User: How does an antibody grip a site made largely of small, nonpolar side chains and exposed loop backbone, dotted with aspartates? The target is the nitrogenase-stabilizing/protective protein NifW from Rhodospirillum centenum.

Target: MRLIDTLMRLSAAEEFFEVLAVPYDPAVLRVARLHILRRMGERLSGTDLAALPDGAVRALARSALEAAYAEFTRTRPIDARVFQVLKTARHPRGRSFVPLSSLRR

Starting Fv: VH: QVQLVQSGAEVKKPGASVKVSCKASGYTSTIYSMNWVRQAPRQGLEWMGMIKFNIGFTRYAQKFKDRVTMTRDTSTSTVYMELSSLRSEDTAVYYCARLVYDESDKPRFYWGQGTLVTVSS VL: DIVMTQTPLSLSVTPGQPASISCRSSESLLLVLGIIPLYWYLHKPGQPPQLLIYLASNRYSGVPDRFSGSGSGTDFTLKISRVEAEDVGVYYCMQSPQLPRTFGGGTKVEIK

The predicted pose of the binder on its target:
Amino acid sequence: MRLIDTLMRLSAAEEFFEVLAVPYDPAVLRVARLHILRRMGERLSGTDLAALPDGAVRALARSALEAAYAEFTRTRPIDARVFQVLKTARHPRGRSFVPLSSLRR
Amino acid sequence: QVQLVQSGAEVKKPGASVKVSCKASGYTSTIYSMNWVRQAPRQGLEWMGMIKFNIGFTRYAQKFKDRVTMTRDTSTSTVYMELSSLRSEDTAVYYCARLVYDESDKPRFYWGQGTLVTVSS
Amino acid sequence: DIVMTQTPLSLSVTPGQPASISCRSSESLLLVLGIIPLYWYLHKPGQPPQLLIYLASNRYSGVPDRFSGSGSGTDFTLKISRVEAEDVGVYYCMQSPQLPRTFGGGTKVEIK
Repeated sequence: MRLIDTLMRLSAAEEFFEVLAVPYDPAVLRVARLHILRRMGERLSGTDLAALPDGAVRALARSALEAAYAEFTRTRPIDARVFQVLKTARHPRGRSFVPLSSLRR
Repeated sequence: QVQLVQSGAEVKKPGASVKVSCKASGYTSTIYSMNWVRQAPRQGLEWMGMIKFNIGFTRYAQKFKDRVTMTRDTSTSTVYMELSSLRSEDTAVYYCARLVYDESDKPRFYWGQGTLVTVSS
Repeated sequence: DIVMTQTPLSLSVTPGQPASISCRSSESLLLVLGIIPLYWYLHKPGQPPQLLIYLASNRYSGVPDRFSGSGSGTDFTLKISRVEAEDVGVYYCMQSPQLPRTFGGGTKVEIK
């Protein structure tokens, strides 16, 4: 199966990160998953991926996902911290990240 | 085996429109772009635009943007190119082309047989 | 838009002699991993274009080894080591990944 076919069949944001080997913070995905995937799609919209070999498809898709994810981690550090402070004011859980290996299902 | 079969030759008058079809057969994936390329007499190959078959997304060359519409019918595996406000300089052979790679990173580049469109008074 | 400039416009070659066709792009065609989506086609009257070279330097299936492609960045060359009668036609380079896709102006190759 071509990589582009695999990518187009994915439904969960975590699957994109796993297939493309891009690490992520699950807390970021919980609040931003649809927007990250939209931005990834927008970054790739000018490229006809079906007309490229799998190596190029993987590299371009990984770069687009990394850039889309970084938009939210860079754009939202203050918002995420403010939100977390408000959420933890009563019963803090204390954990901000889940190791990538714990998302294997 | 993949085949791209286009509709037959057409003769049109200036100001009319033409709609050329391209039917794909022997193909299992819907994830590709169908391209339209034309060649007028004594001229080179000219890319007109493309449609992503699975989602219907289109891109048109600037020269044709105001006159071309590309659509597809997923139930018949058919792509259409419609060119409006025809002029004599639109007389050309029109090709559909699918430019994809297979699972082994080998190119699978297929072209339709071409459709002659003649625009004359 | 990427402009593809092809030279010469025509080429008359004695059978068995080499031919060389140049294609220059207005911008670099280099993609990630060293991939260069530049393609060479032969177009004969009454037939669809035939792919000869893909990704700048790879011969398409069934293409004789007298055809070779080379180049990087913005300058590309198609070479025919020994031109034969069946090689007559118009040769085009095409860049693929950037939309709109664009072709060179073509090079007509004739015998004699």

Expert: It has to cover the nonpolar surface while satisfying the polar groups it buries. All structures and binding outcomes here are computed rather than measured. H: and L: mark the binder's heavy and light chains, unprefixed residues are the target's, and numbering is sequential along each chain. Each mutant is built on the template, the best design so far.

User: What does H:N54M + L:V32L do to affinity?

Expert: It lowers predicted affinity. In the template, H:N54 grazes M8 and L:V32 rests on A59 and L60. The mutant has no reliable pose, so the cause is unclear.

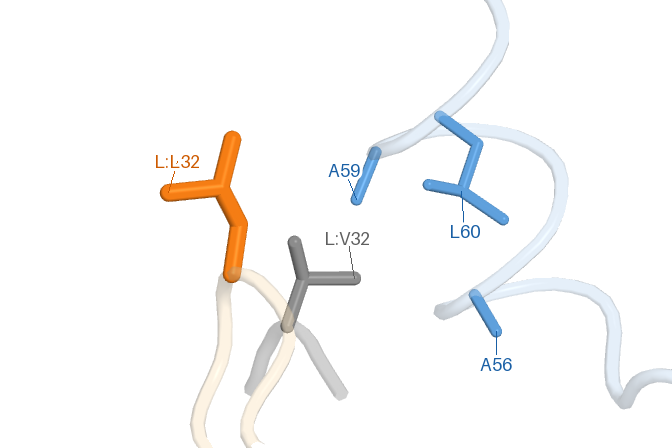
L:V32L near A56, A59 and L60, with the old side chain gray, the new one orange and target residues blue. The close-ups each come from a single predicted structure, whose polar contacts are dashed; the discussion ignores those that don't recur across predictions.

User: Would H:Y101F be expected to raise or lower binding?

Expert: Neither, most likely. Both rings lie against A51, L52 and P53, and the hydrogen bonds to R2 and A50 come from this CDR-H3 residue's backbone, so the hydroxyl appears dispensable. A tie leaves the template unchanged.

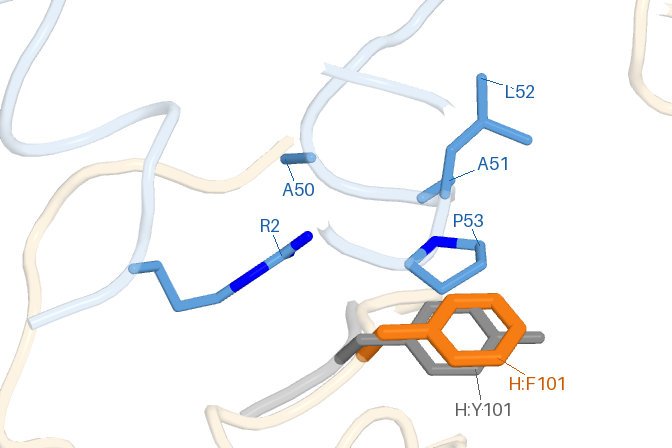
H:Y101F with R2 and A50 through P53.

User: Where does H:R108K stand against the template?

Expert: Ahead in predicted binding, so it becomes the template. Neither side chain at this CDR-H3 position steadily touches the target, and the contacts leave the gain unexplained.

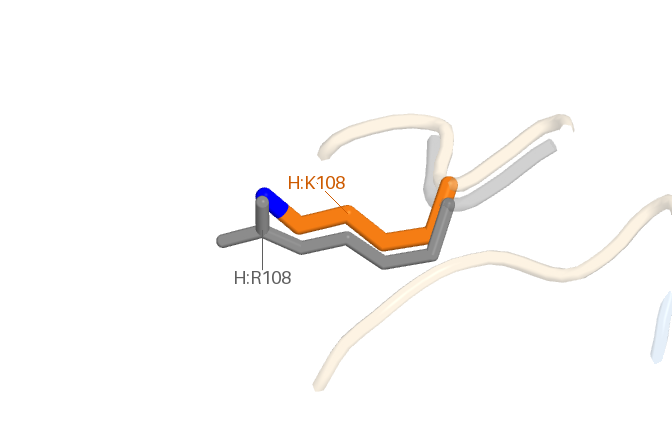
H:R108K, with no target residue close enough to draw.

User: Does H:D102Y + L:V32F bind more tightly?

Expert: No, modelled binding is weaker. H:D102 only skims R2, whereas L:V32 covers A56, A59 and L60. Without a dependable mutant pose, neither new ring can be singled out.

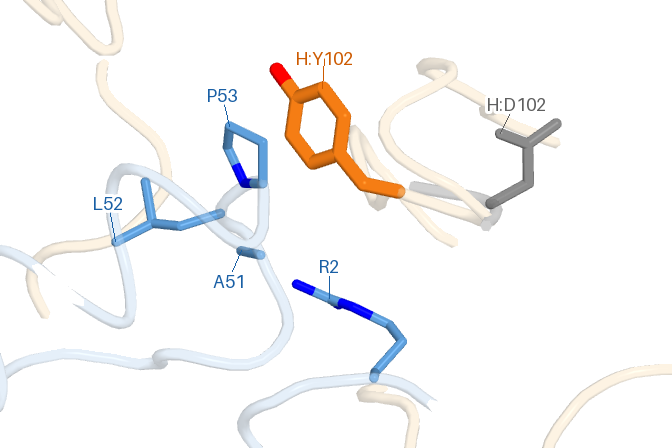
H:D102Y near R2 and A51 through P53, with the old binder overlaid on the new pose.

User: Can H:Y101F + H:D105N be regarded as beneficial?

Expert: No, it is predicted to be inconsequential. H:F101 keeps the tyrosine's contacts. H:N105 still meets P53 and bonds to the backbone of D54, while removing a negative charge beside that aspartate.

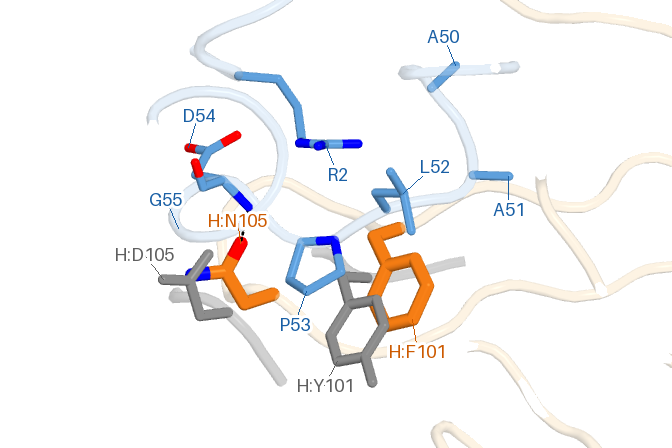
H:Y101F + H:D105N with R2 and A50 through G55.

User: Does H:V100W + H:Y101L reduce binding?

Expert: Yes, predicted binding falls sharply, and no credible pose emerges. Tryptophan may crowd A50 and A51, which valine just brushes, or leucine may cover A51 through P53 less well than a ring does.

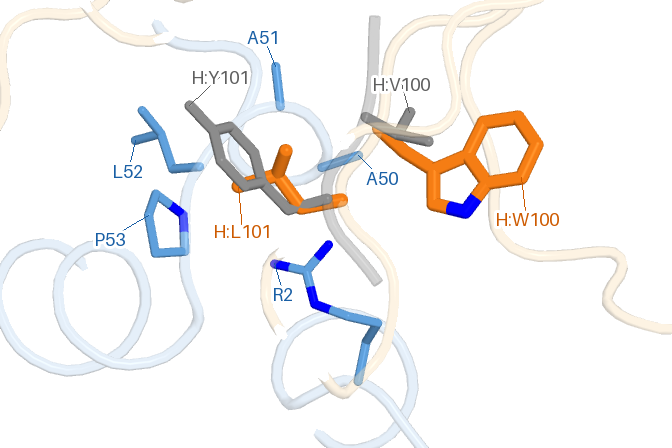
H:V100W + H:Y101L with R2 and A50 through P53.

User: What does H:D105N alone do to affinity?

Expert: Computed affinity holds steady. Asparagine preserves the P53 contact and the bond to the D54 backbone, which suggests that the nearby like charges cost little.

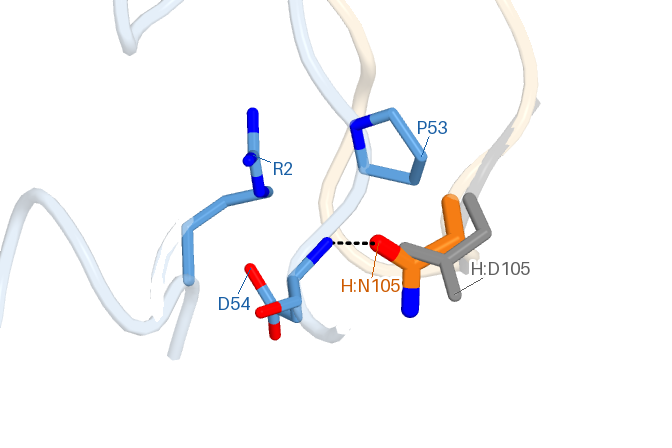
H:D105N near R2, P53 and D54, with the old binder overlaid on the new pose.

User: Would H:D105L + L:L99Q raise or lower binding?

Expert: It is expected to lower it greatly. Leucine cannot make aspartate's side-chain hydrogen bond to the D54 backbone, which may matter. But L:L99, which grazes G46, changes too, and the mutant's pose is too uncertain to interpret.

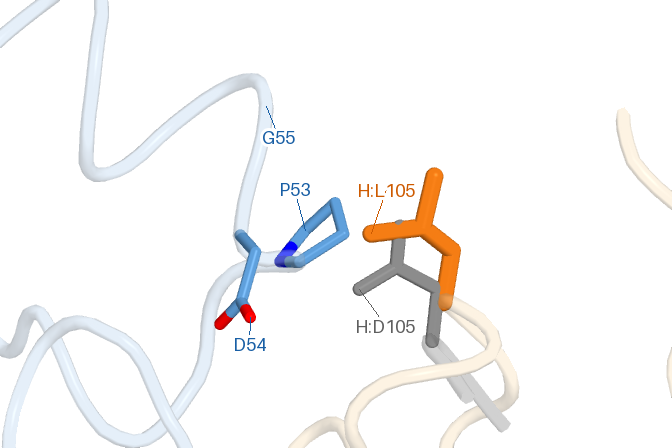
H:D105L with P53, D54 and G55.

User: Where does H:I31V + L:V32P stand?

Expert: Level with the template in the predictions. In CDR-H1, valine covers I4, D5 and M8 as isoleucine does. Proline keeps A59 but gives up A56 and L60, perhaps offset by new hydrogen bonds elsewhere to S45 and D48.

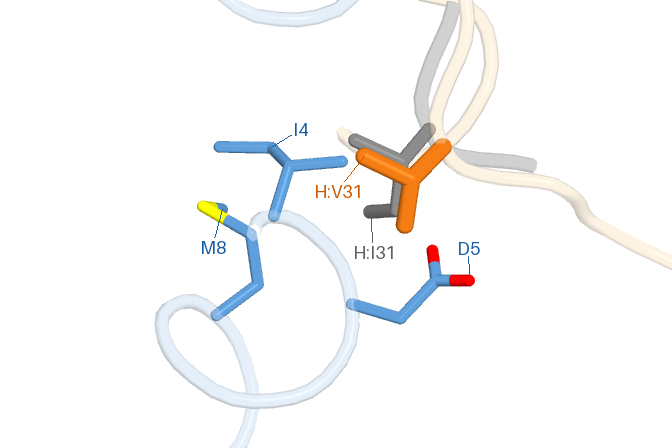
H:I31V with I4, D5 and M8.

User: Does L:V32Y + L:P97F bind more tightly?

Expert: No, modelled binding is essentially unchanged. Tyrosine trades A56 and L60 for a hydrogen bond to S63, so a large ring can fit here. In CDR-L3, phenylalanine loses proline's contact with L52 and scarcely reaches T47.

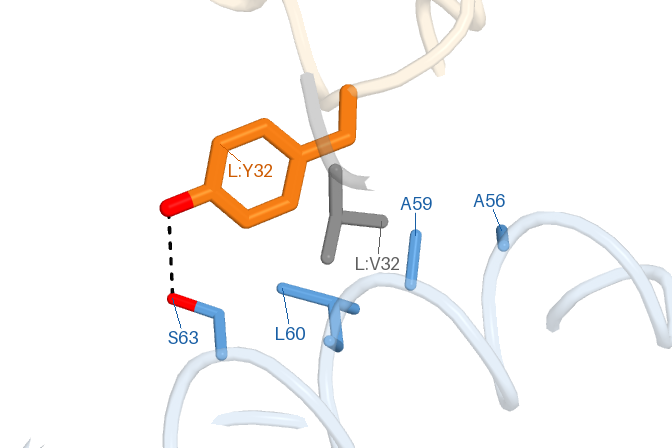
L:V32Y with A56, A59, L60 and S63.

User: Is H:I31N + L:P97Y beneficial?

Expert: Yes, predicted binding improves, and both edits join the template. H:N31 keeps I4, releases M8 and hydrogen-bonds to D5, plausibly because an amide suits a carboxylate better than a hydrocarbon does. L:Y97 loses L52 and only brushes T47, while H:R59 and L:L99 gain bonds to the backbone of S45 and G46, respectively. Neither edit can take sole credit.

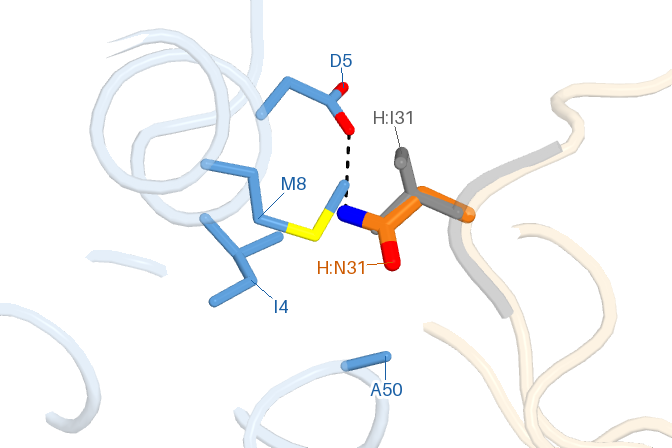
H:I31N near I4, D5 and M8, with the old binder overlaid on the new pose.

User: Does H:E103S + L:R101A reduce binding?

Expert: No, computed binding holds, although the H:E103 bond to the M1 backbone and the L:R101 salt bridge to D48 both disappear. These polar contacts may barely repay the cost of displacing water.

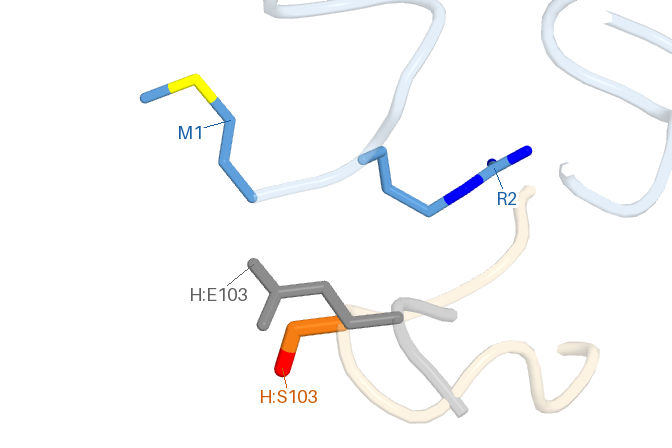
H:E103S with M1 and R2.

User: What does H:F53Y + H:Y101F do to affinity?

Expert: It raises predicted affinity, and both edits carry forward. H:F101 keeps the ring's packing and restores the backbone bond to A50, which the template has lost. Neither H:F53 nor H:Y53 makes lasting target contact. Since H:Y101F alone is neutral in the starting design, the gain may depend on H:F53Y or the intervening edits.

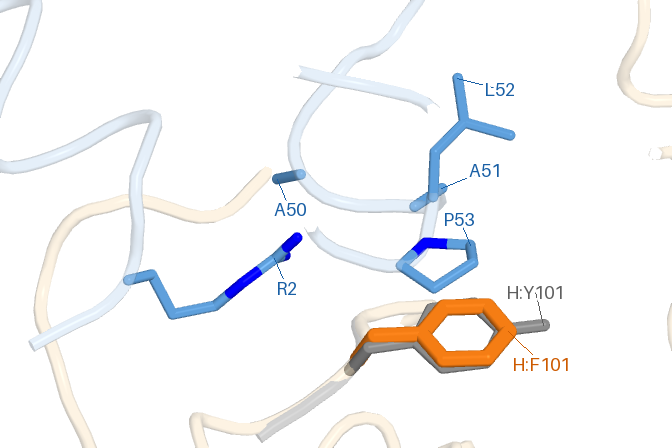
H:Y101F with R2 and A50 through P53.

User: Would H:L99N + L:P37A be expected to raise or lower binding?

Expert: Probably neither. Both positions seem peripheral: H:L99 and its replacement only skim A50 and A51, and L:P37 has just a glancing contact with L52 to lose.

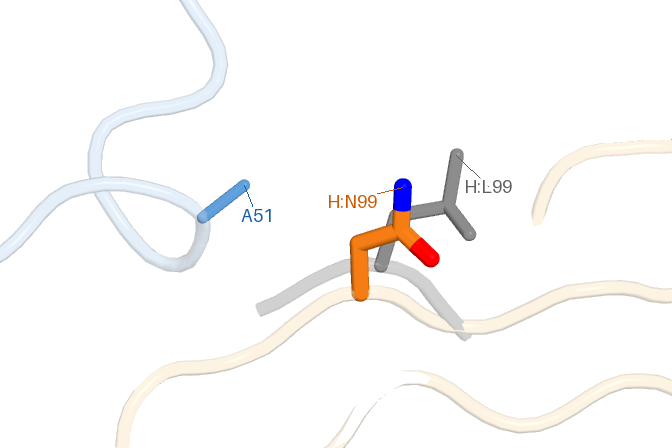
H:L99N near A51, with the old binder overlaid on the new pose.

User: Where does H:N31Y + H:R59N stand?

Expert: Level in predicted binding. The hydrogen bonds to D5 and the S45 backbone go, while tyrosine leaves I4 and lies across D5 and M8. That packing may compensate.

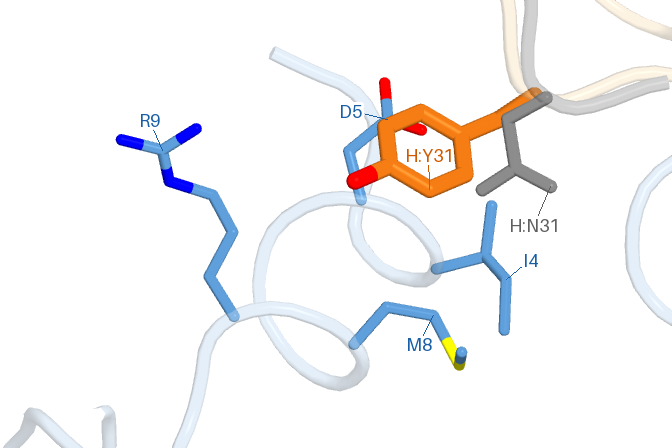
H:N31Y with I4, D5, M8 and R9.

User: Does H:D105Y + L:L55F bind more tightly?

Expert: No, it is predicted to bind more weakly. Tyrosine abandons P53 and the D54 backbone bond, instead bonding to the M1 backbone and leaning on R2 and D54. L:F55 adds L52 to its P53 contact. Contacts elsewhere with S45 and A50 vanish, so the larger rings may unsettle the fit.

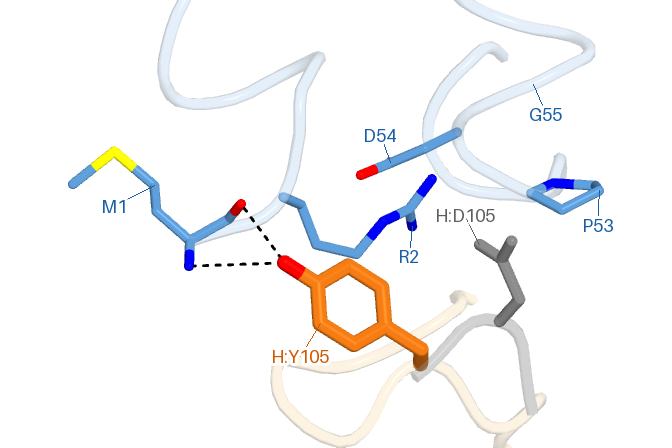
H:D105Y with M1, R2, P53, D54 and G55.

User: Which design comes out best, and what does this target want?

Expert: The best carries H:I31N + H:F53Y + H:Y101F + H:R108K + L:P97Y. Its predicted binding is far better than the starting design's, with moderate confidence in the interface.

Final Fv: VH: QVQLVQSGAEVKKPGASVKVSCKASGYTSTNYSMNWVRQAPRQGLEWMGMIKYNIGFTRYAQKFKDRVTMTRDTSTSTVYMELSSLRSEDTAVYYCARLVFDESDKPKFYWGQGTLVTVSS VL: DIVMTQTPLSLSVTPGQPASISCRSSESLLLVLGIIPLYWYLHKPGQPPQLLIYLASNRYSGVPDRFSGSGSGTDFTLKISRVEAEDVGVYYCMQSYQLPRTFGGGTKVEIK

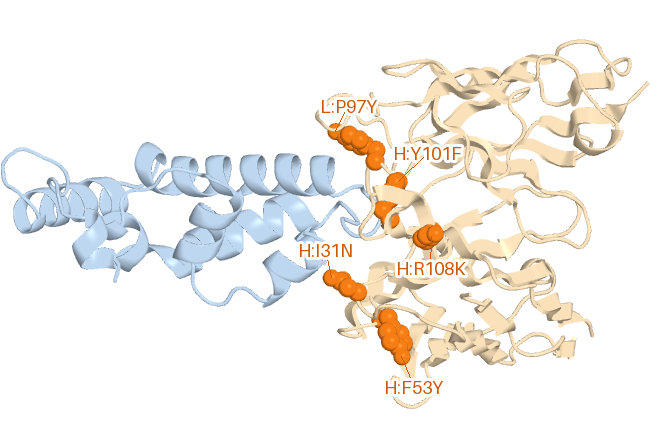
The final complex, with the target pale blue, the binder pale orange and side chains that differ from the start as orange spheres.

The predictions favor an aromatic ring at H:101 over A51 through P53, with its backbone bonded to R2 and A50. Nearby, H:105 suits aspartate or asparagine, either of which bonds to the D54 backbone. Asparagine at H:31 offers D5 a polar partner, though tyrosine also appears acceptable. Nonpolar L:L31, L:V32, L:L33 and L:I35 cover the helix at A56, A59 and L60, while L:L55 meets P53. Lysine is favored at H:108 without steady contact, whereas the charges at H:103 and L:101 seem dispensable.

The predictions argue most strongly against tryptophan at H:100 with leucine at H:101, and against leucine at H:105 with glutamine at L:99. The pairs containing H:D105Y, L:V32L or L:V32F are also best avoided, though none of these losses is pinned to a single edit.